A glycine just past the end of a helix was the most distinctive residue of this site: with no side chain of its own and two alanines before it, it left the target's backbone open to approach. The target was a NifB/NifX family molybdenum-iron cluster-binding protein from Cyanophyceae, and the binder was a nanobody. All structures here were predicted, and every outcome was computed from them rather than measured.

Target sequence: MKVAISCTGENLDAAIDPRFGRCAYFLLVDTETETSQAIANPGAKQPGGAGVQSATTVVQQGAQAVICGNLGPKAAQTLTAAGVKAYASNHATPREALEHLRQQKLSPLN

Starting nanobody: QVQLVESGGGLVQAGGSLRLSCVVSGSTFSSAVMGWYRQAPGKQRELVAAISSEGFTFYVDSVKGRFTISKDNAKKTVYLQMNSLKPEDTADYFCNLKDLSPLGFDVWGQGTQVTVSS

A model of the two together, with the target as the first chain:
């Protein structure tokens, strides 16, 4: 499964960015191959519509799920329209959040 | 059992139009997220457009303004109107049904080929 995680840095041990639309990076994790790739979030610099643009970015990268701290209503609607589940995490790192996702312990945001 | 049957593919010149149809059987159509994906030779399958159970739509940037997804709940059919076609749109197009409930499932059609000649 391909998962996008809002992050302040470029690896699984950086801090989760609580912002979905304006996070610094998305970590794109393939849980089947156990690989990850960071991309800088183009939505971070948008004057408006950052949530919709960030949702579009992760969907176009093939994300099937999203982990973030907070998700605005228009971003949530965009992810839902594309068939992508979003999950809340209060954990410090993407590594911890992915483990809880695998255990079905994260609350859905959409 | 859920089945998805695509139709409407074919050969068309650049700038032309095609309308794809996907008929769904064996499921509750109105509660699902329906999508169109495409796969060009040697490339991974990618989302093109999707429509939620509530009718909200999503389009990837490369097709926005040219493609329109719609559905007819009575006919259990999802459509993709493709206008201003480009050679880059050449691919197998697949219909997809997702149920986002906790027991959710993901069903694919067999695909329909679209070829856009220059």

Residues were numbered sequentially along each chain, without an antibody scheme. In the starting model, Phe58 of the binder's CDR2 lay against a helical patch formed by target Thr56, Val59, Thr78, Ala81 and Ala82. Beside it, binder Ala50 met target Ala82, and binder Phe56 rested on target Gln77. Val33 of CDR1 and Lys98 and Leu100 of CDR3 gathered around the target's glycine, Gly83, with the leucine also reaching target Lys85. From the framework, Val60 touched target Gln60, Asp61 made a backbone hydrogen bond to that glutamine, and Gln44 hydrogen-bonded to target Lys2. Each step was made from, and compared with, the best design so far, called the parent.

The first step, S52N/F56Y/F105Y, was predicted to be severely damaging. In the parent, binder Ser52 grazed target Thr80 and Ala81, Phe56 leaned on target Gln77, and Phe105 had no lasting contact. The variant could not be placed reliably on the target, so no new contacts explained why these modest polar additions cost so much.

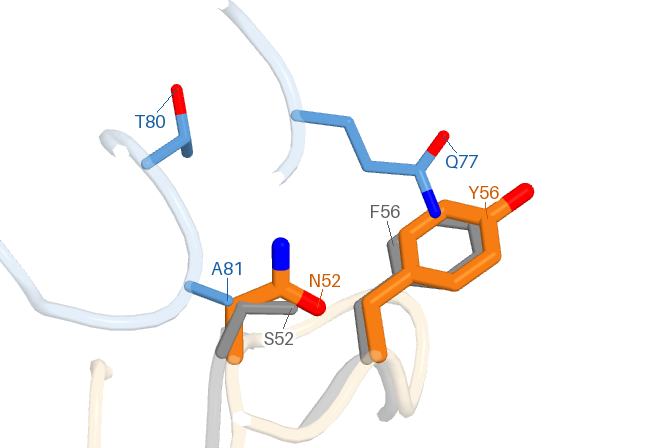
Binder mutations F56Y and S52N are shown with old side chains in gray, new ones in orange, and target Gln77, Thr80 and Ala81 in blue. Dashes in these pictures mark polar contacts in a single prediction; a bond that most other predictions lack is treated as absent in the text.

S52N/F56Y/P102R was predicted to be tolerated, with no clear change, and the parent stayed. Binder Asn52 settled against target Ala81, Tyr56 only brushed target Gln77 and Ala81, and binder Leu103 gained target Met1 and Tyr87. The CDR2 mutations matched those of the first step, so the difference pointed to harm from F105Y, compensation by P102R, or both.

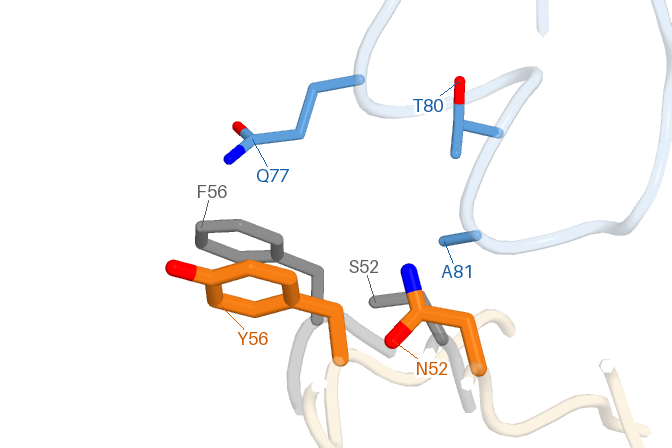
Binder mutations S52N and F56Y appear beside target Gln77, Thr80 and Ala81.

For S53D/G104A/F105Y, the predicted effect was strongly damaging. None of these binder positions held a steady contact before or after, leaving the result unexplained. An indirect effect was possible, since replacing glycine restricts the shapes a loop can take.

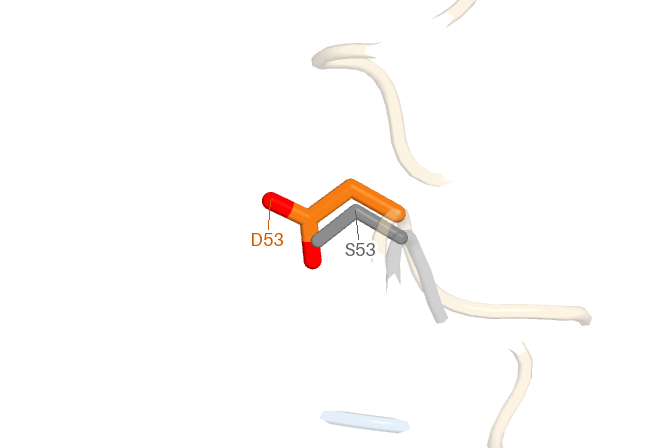
Binder mutation S53D is shown, with no target residue near enough to draw.

Next came V33K/Y59L, predicted to be highly damaging. Binder Val33 had sat against target Gly83, whereas binder Tyr59 had no regular partner. No dependable pose emerged. A long, charged lysine may have fitted poorly where a compact valine met the target, although losing the tyrosine could also have mattered.

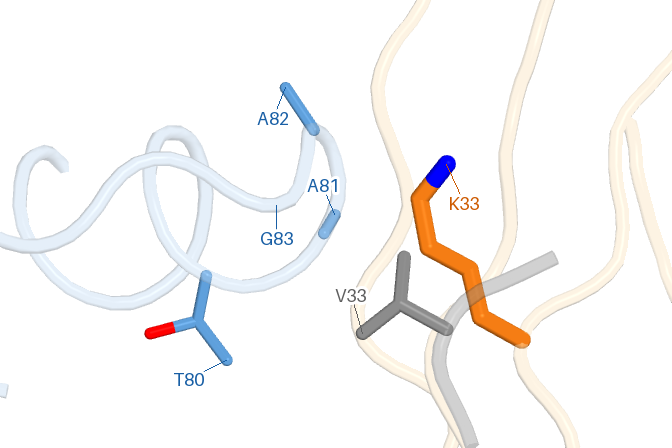
Binder mutation V33K is drawn with target Thr80, Ala81, Ala82 and Gly83.

F56L/Y59K/L100K was predicted to be severely damaging, and its placement was uncertain. It removed the ring on target Gln77 and put a positive charge where binder Leu100 had met target Gly83 and Lys85. Lost nonpolar packing and repulsion from that lysine were plausible causes, but neither was isolated.

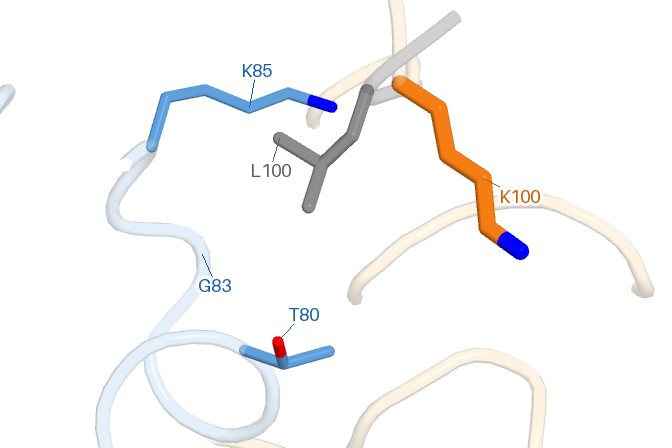
Binder mutation L100K is shown near target Thr80, Gly83 and Lys85.

The step F56W/F58M/L100R was predicted to be damaging. Binder Trp56 and Ser52 both packed against target Thr80, but Met58 lacked the phenylalanine's contact with target Thr78, and Arg100 merely skimmed target Thr80, Gly83 and Lys85. Binder Asp61 lost its hydrogen bond, and Lys98 left target Gly83. The added packing apparently failed to offset a looser fit elsewhere.

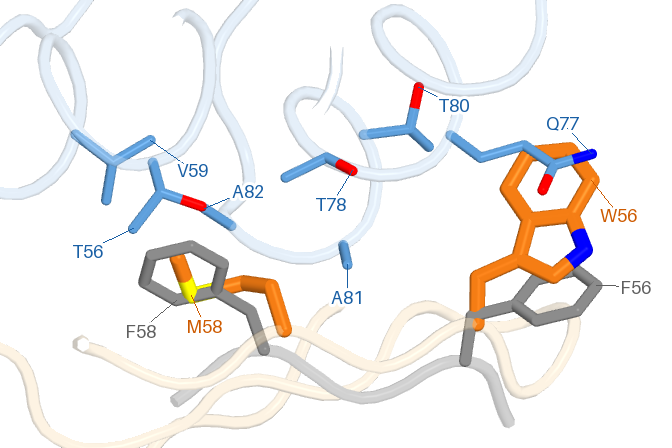
Binder mutations F58M and F56W appear with target Thr56, Val59, Gln77, Thr78 and Thr80 to Ala82.

Prediction marked I51H/F58Y as very damaging. Binder Ile51 had scarcely reached target Ala81, while Phe58 had covered the helical patch, and the variant found no convincing pose. A tyrosine hydroxyl may have been costly to bury among the patch's methyl groups, or histidine may have disturbed the nanobody's own packing.

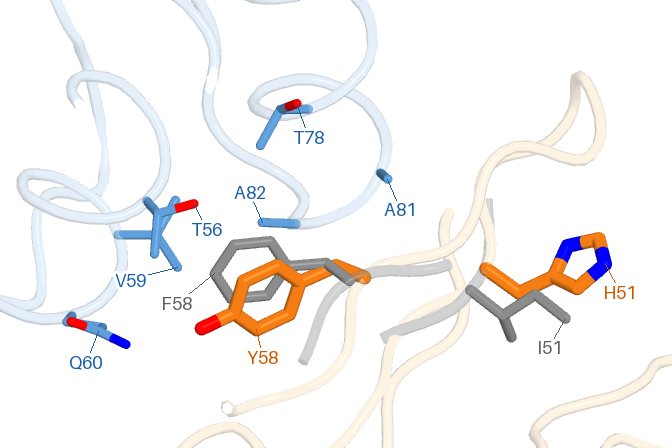
Binder mutations F58Y and I51H are drawn with target Thr56, Val59, Gln60, Thr78, Ala81 and Ala82.

S52D/F105Y/D106E was predicted to be advantageous and became the parent. Binder Asp52 packed against target Ala81, which serine had only grazed, while Tyr105 and Glu106 made no steady contact. The larger side chain at 52 offered the visible explanation, though the credit belonged to the set. F105Y, present in two damaging steps, was evidently acceptable in this company.

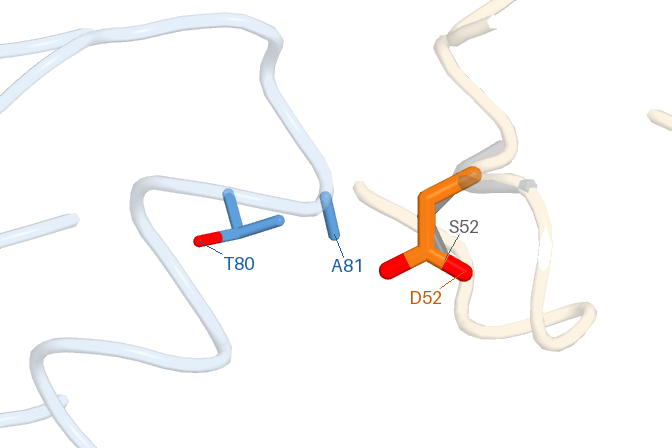
Binder mutation S52D is shown beside target Thr80 and Ala81.

A50I/F58V/L100F was predicted to be heavily damaging. In the parent, binder Ala50 met target Ala82, Phe58 spanned the helical patch, and Leu100 now added a backbone hydrogen bond to target Lys85. The variant had no reliable pose. All the replacements were hydrophobic, which suggested that size and shape mattered as well as nonpolar character.

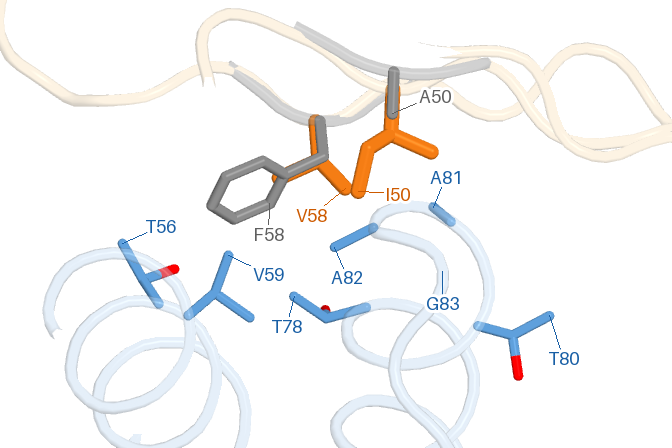
Binder mutations F58V and A50I, laid onto the parent's pose, appear with target Thr56, Val59, Thr78 and Thr80 to Gly83.

With S53G/F56R the predicted effect was advantageous, and both mutations were carried forward. Binder Arg56 kept the packing on target Gln77, and position 53 remained out of contact. Binder Leu100 gained target Thr80 but gave up its backbone hydrogen bond. Arginine's flat guanidinium group may have stood in for the ring, or glycine may have eased the CDR2 turn.

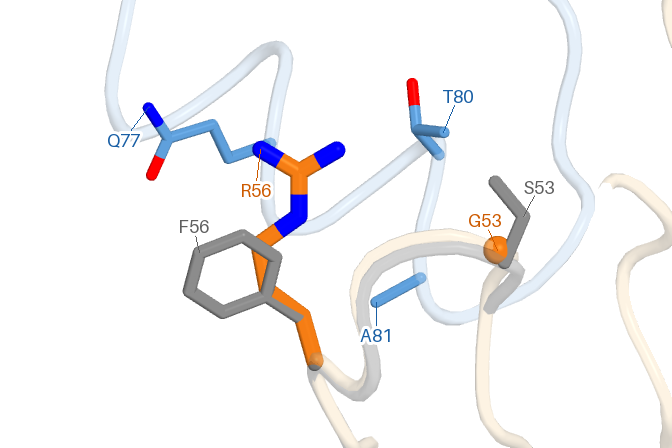
Binder mutations F56R and S53G are shown with target Gln77, Thr80 and Ala81.

S31T/M34L/R56Y was predicted to be tolerated, about level with the parent, which was retained. The CDR1 positions stayed off the target, and binder Tyr56 lay on target Gln77 as arginine had. Binder Leu47 picked up target Ala82 and Leu100 regained its backbone hydrogen bond, yet these extra contacts brought no clear benefit.

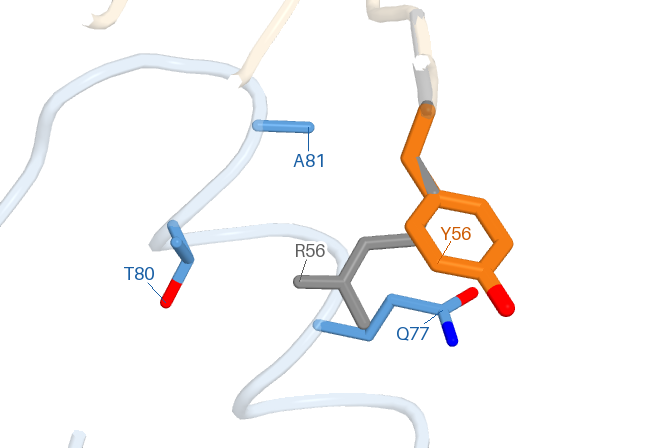
Binder mutation R56Y is drawn near target Gln77, Thr80 and Ala81.

The combination D52S/R56D/L103S was predicted to be damaging. Binder Asp56 hydrogen-bonded to target Gln77 and the Leu100 backbone bond returned, but Ser52 fell back to glancing contact with target Thr80 and Ala81. Binder position 103 had no steady partner either way. Lost packing at 52 may have outweighed the hydrogen bonds, which often gain little because they replace bonds to water.

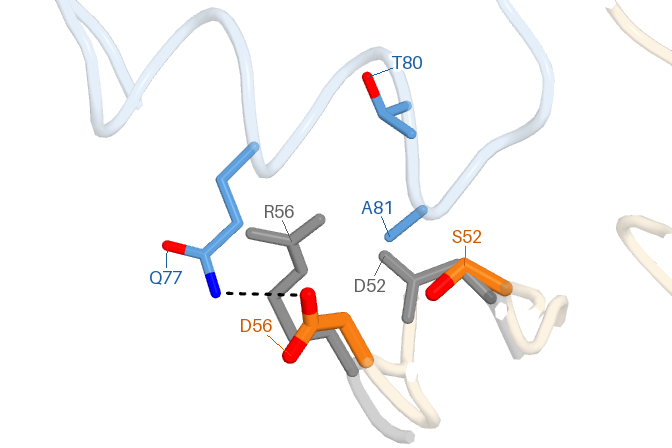
Binder mutations R56D and D52S appear beside target Gln77, Thr80 and Ala81.

D52T/R56F/L100D was predicted to be severely damaging, with no trustworthy pose. Phenylalanine had already served at binder position 56, so suspicion fell more on the other mutations. Aspartate put a short, charged group where Leu100 had covered target Thr80, Gly83 and Lys85, and branched threonine may have fitted poorly against target Ala81.

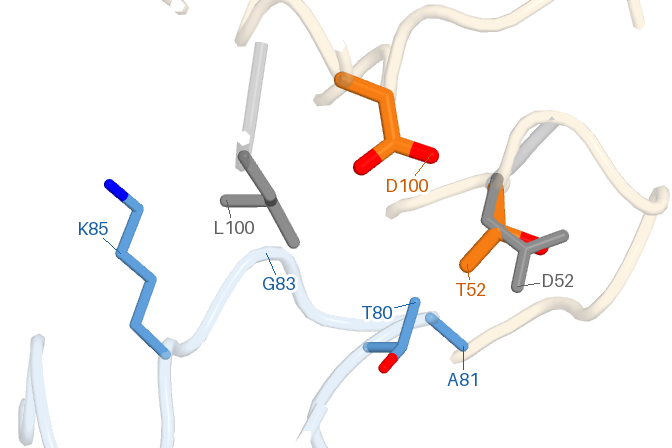
Binder mutations L100D and D52T, overlaid on the parent's pose, are shown with target Thr80, Ala81, Gly83 and Lys85.

A50I/I51V/L100G came out as strongly damaging in prediction, and the complex could not be modelled with confidence. Glycine removed the whole side chain that had lain across target Thr80, Gly83 and Lys85. Isoleucine at binder position 50 may also have crowded target Ala82, while position 51 had contributed little direct contact.

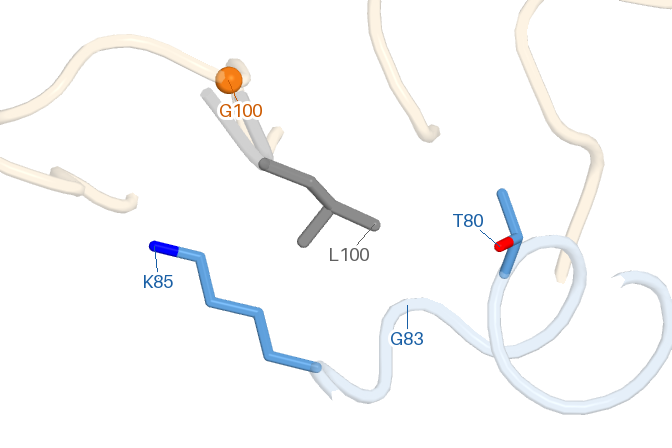
Binder mutation L100G, placed on the parent's pose, is drawn with target Thr80, Gly83 and Lys85.

For I51F/F58M/K98Q, the predicted result was highly damaging, and no settled pose was found. The step replaced the ring on the helical patch and the lysine on target Gly83. Because an earlier Met58 variant had kept a pose, added bulk at binder position 51 or the loss of Lys98 probably contributed.

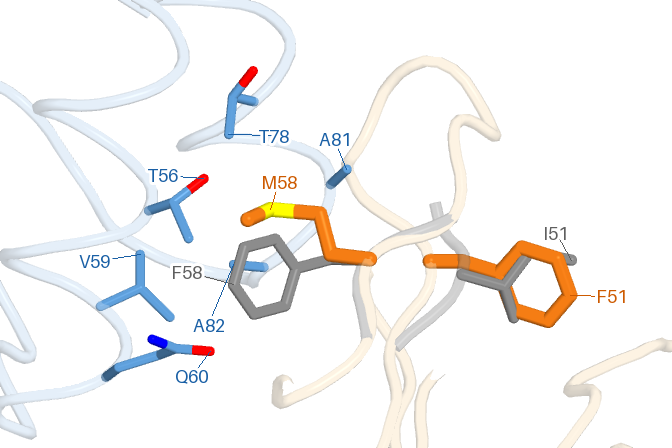
Binder mutations F58M and I51F, laid onto the parent's pose, appear with target Thr56, Val59, Gln60, Thr78, Ala81 and Ala82.

T28G/R56Y/P102R was predicted to be advantageous and was kept. Binder Tyr56 both packed against and hydrogen-bonded to target Gln77. Neither Gly28 nor Arg102 held a contact, although Pro102 had brushed target Lys85. Elsewhere in the binder, Asp52 gained target Thr80, Leu103 reached target Met1 and Leu100 recovered its backbone bond, while Gln44 lost its bond to target Lys2. R56Y had brought no clear gain with other partners, so context seemed important. Leu103 had also engaged in the earlier P102R variant, suggesting that replacing proline let CDR3 rearrange.

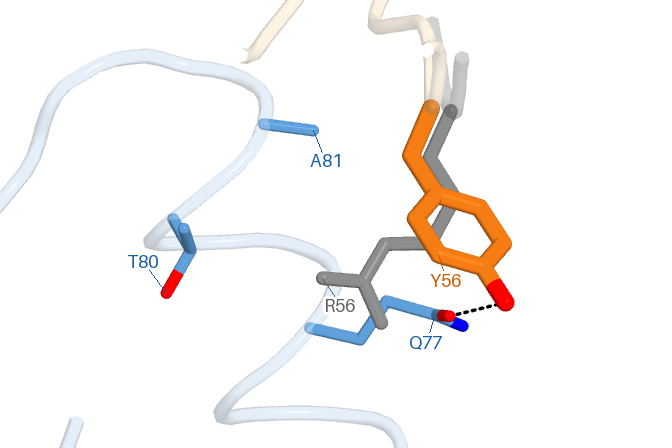
Binder mutation R56Y is shown with target Gln77, Thr80 and Ala81.

That variant was the best overall. It carried T28G/S52D/S53G/F56Y/P102R/F105Y/D106E, had a confidently modelled interface, and was predicted to be far better than the start.

Final nanobody: QVQLVESGGGLVQAGGSLRLSCVVSGSGFSSAVMGWYRQAPGKQRELVAAIDGEGYTFYVDSVKGRFTISKDNAKKTVYLQMNSLKPEDTADYFCNLKDLSRLGYEVWGQGTQVTVSS

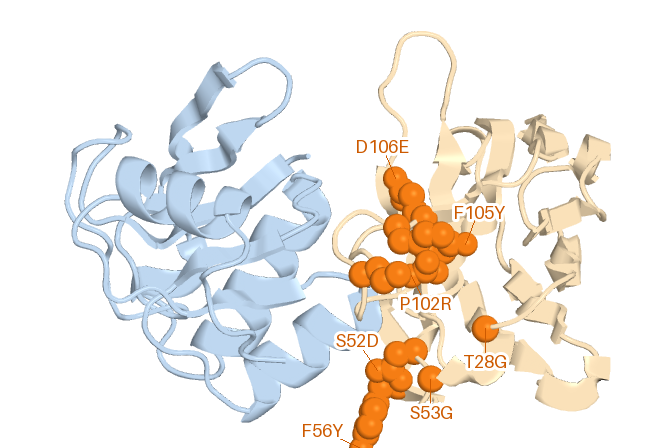
The whole final complex is shown with the target in pale blue, the binder in pale orange, and side chains that differ from the start as orange spheres.

The predictions favored a binder that kept phenylalanine at 58, on target Thr56, Val59, Thr78, Ala81 and Ala82, and leucine at 100, which finally lay along target Thr80, Gly83, Val84 and Lys85 with a backbone hydrogen bond to the lysine. Every step that altered either was predicted to be damaging, although neither was changed alone. Around them, the favored binder retained compact Val33 and Ala50 and the long Lys98 near the end of the target's helix, with framework Val60 and Asp61 on target Gln60.

There was more freedom at the edges. Binder position 56 accommodated phenylalanine, arginine or tyrosine against target Gln77, with tyrosine able to add a hydrogen bond. Aspartate at 52 and a Leu103 able to reach target Met1, Tyr87 and Leu101 completed the best model. With the caution that mutations always came in groups, the predictions argued against bulk at binder positions 50 and 51, lysine at 33, a smaller or more polar residue at 58, and charge, an aromatic ring or glycine at 100.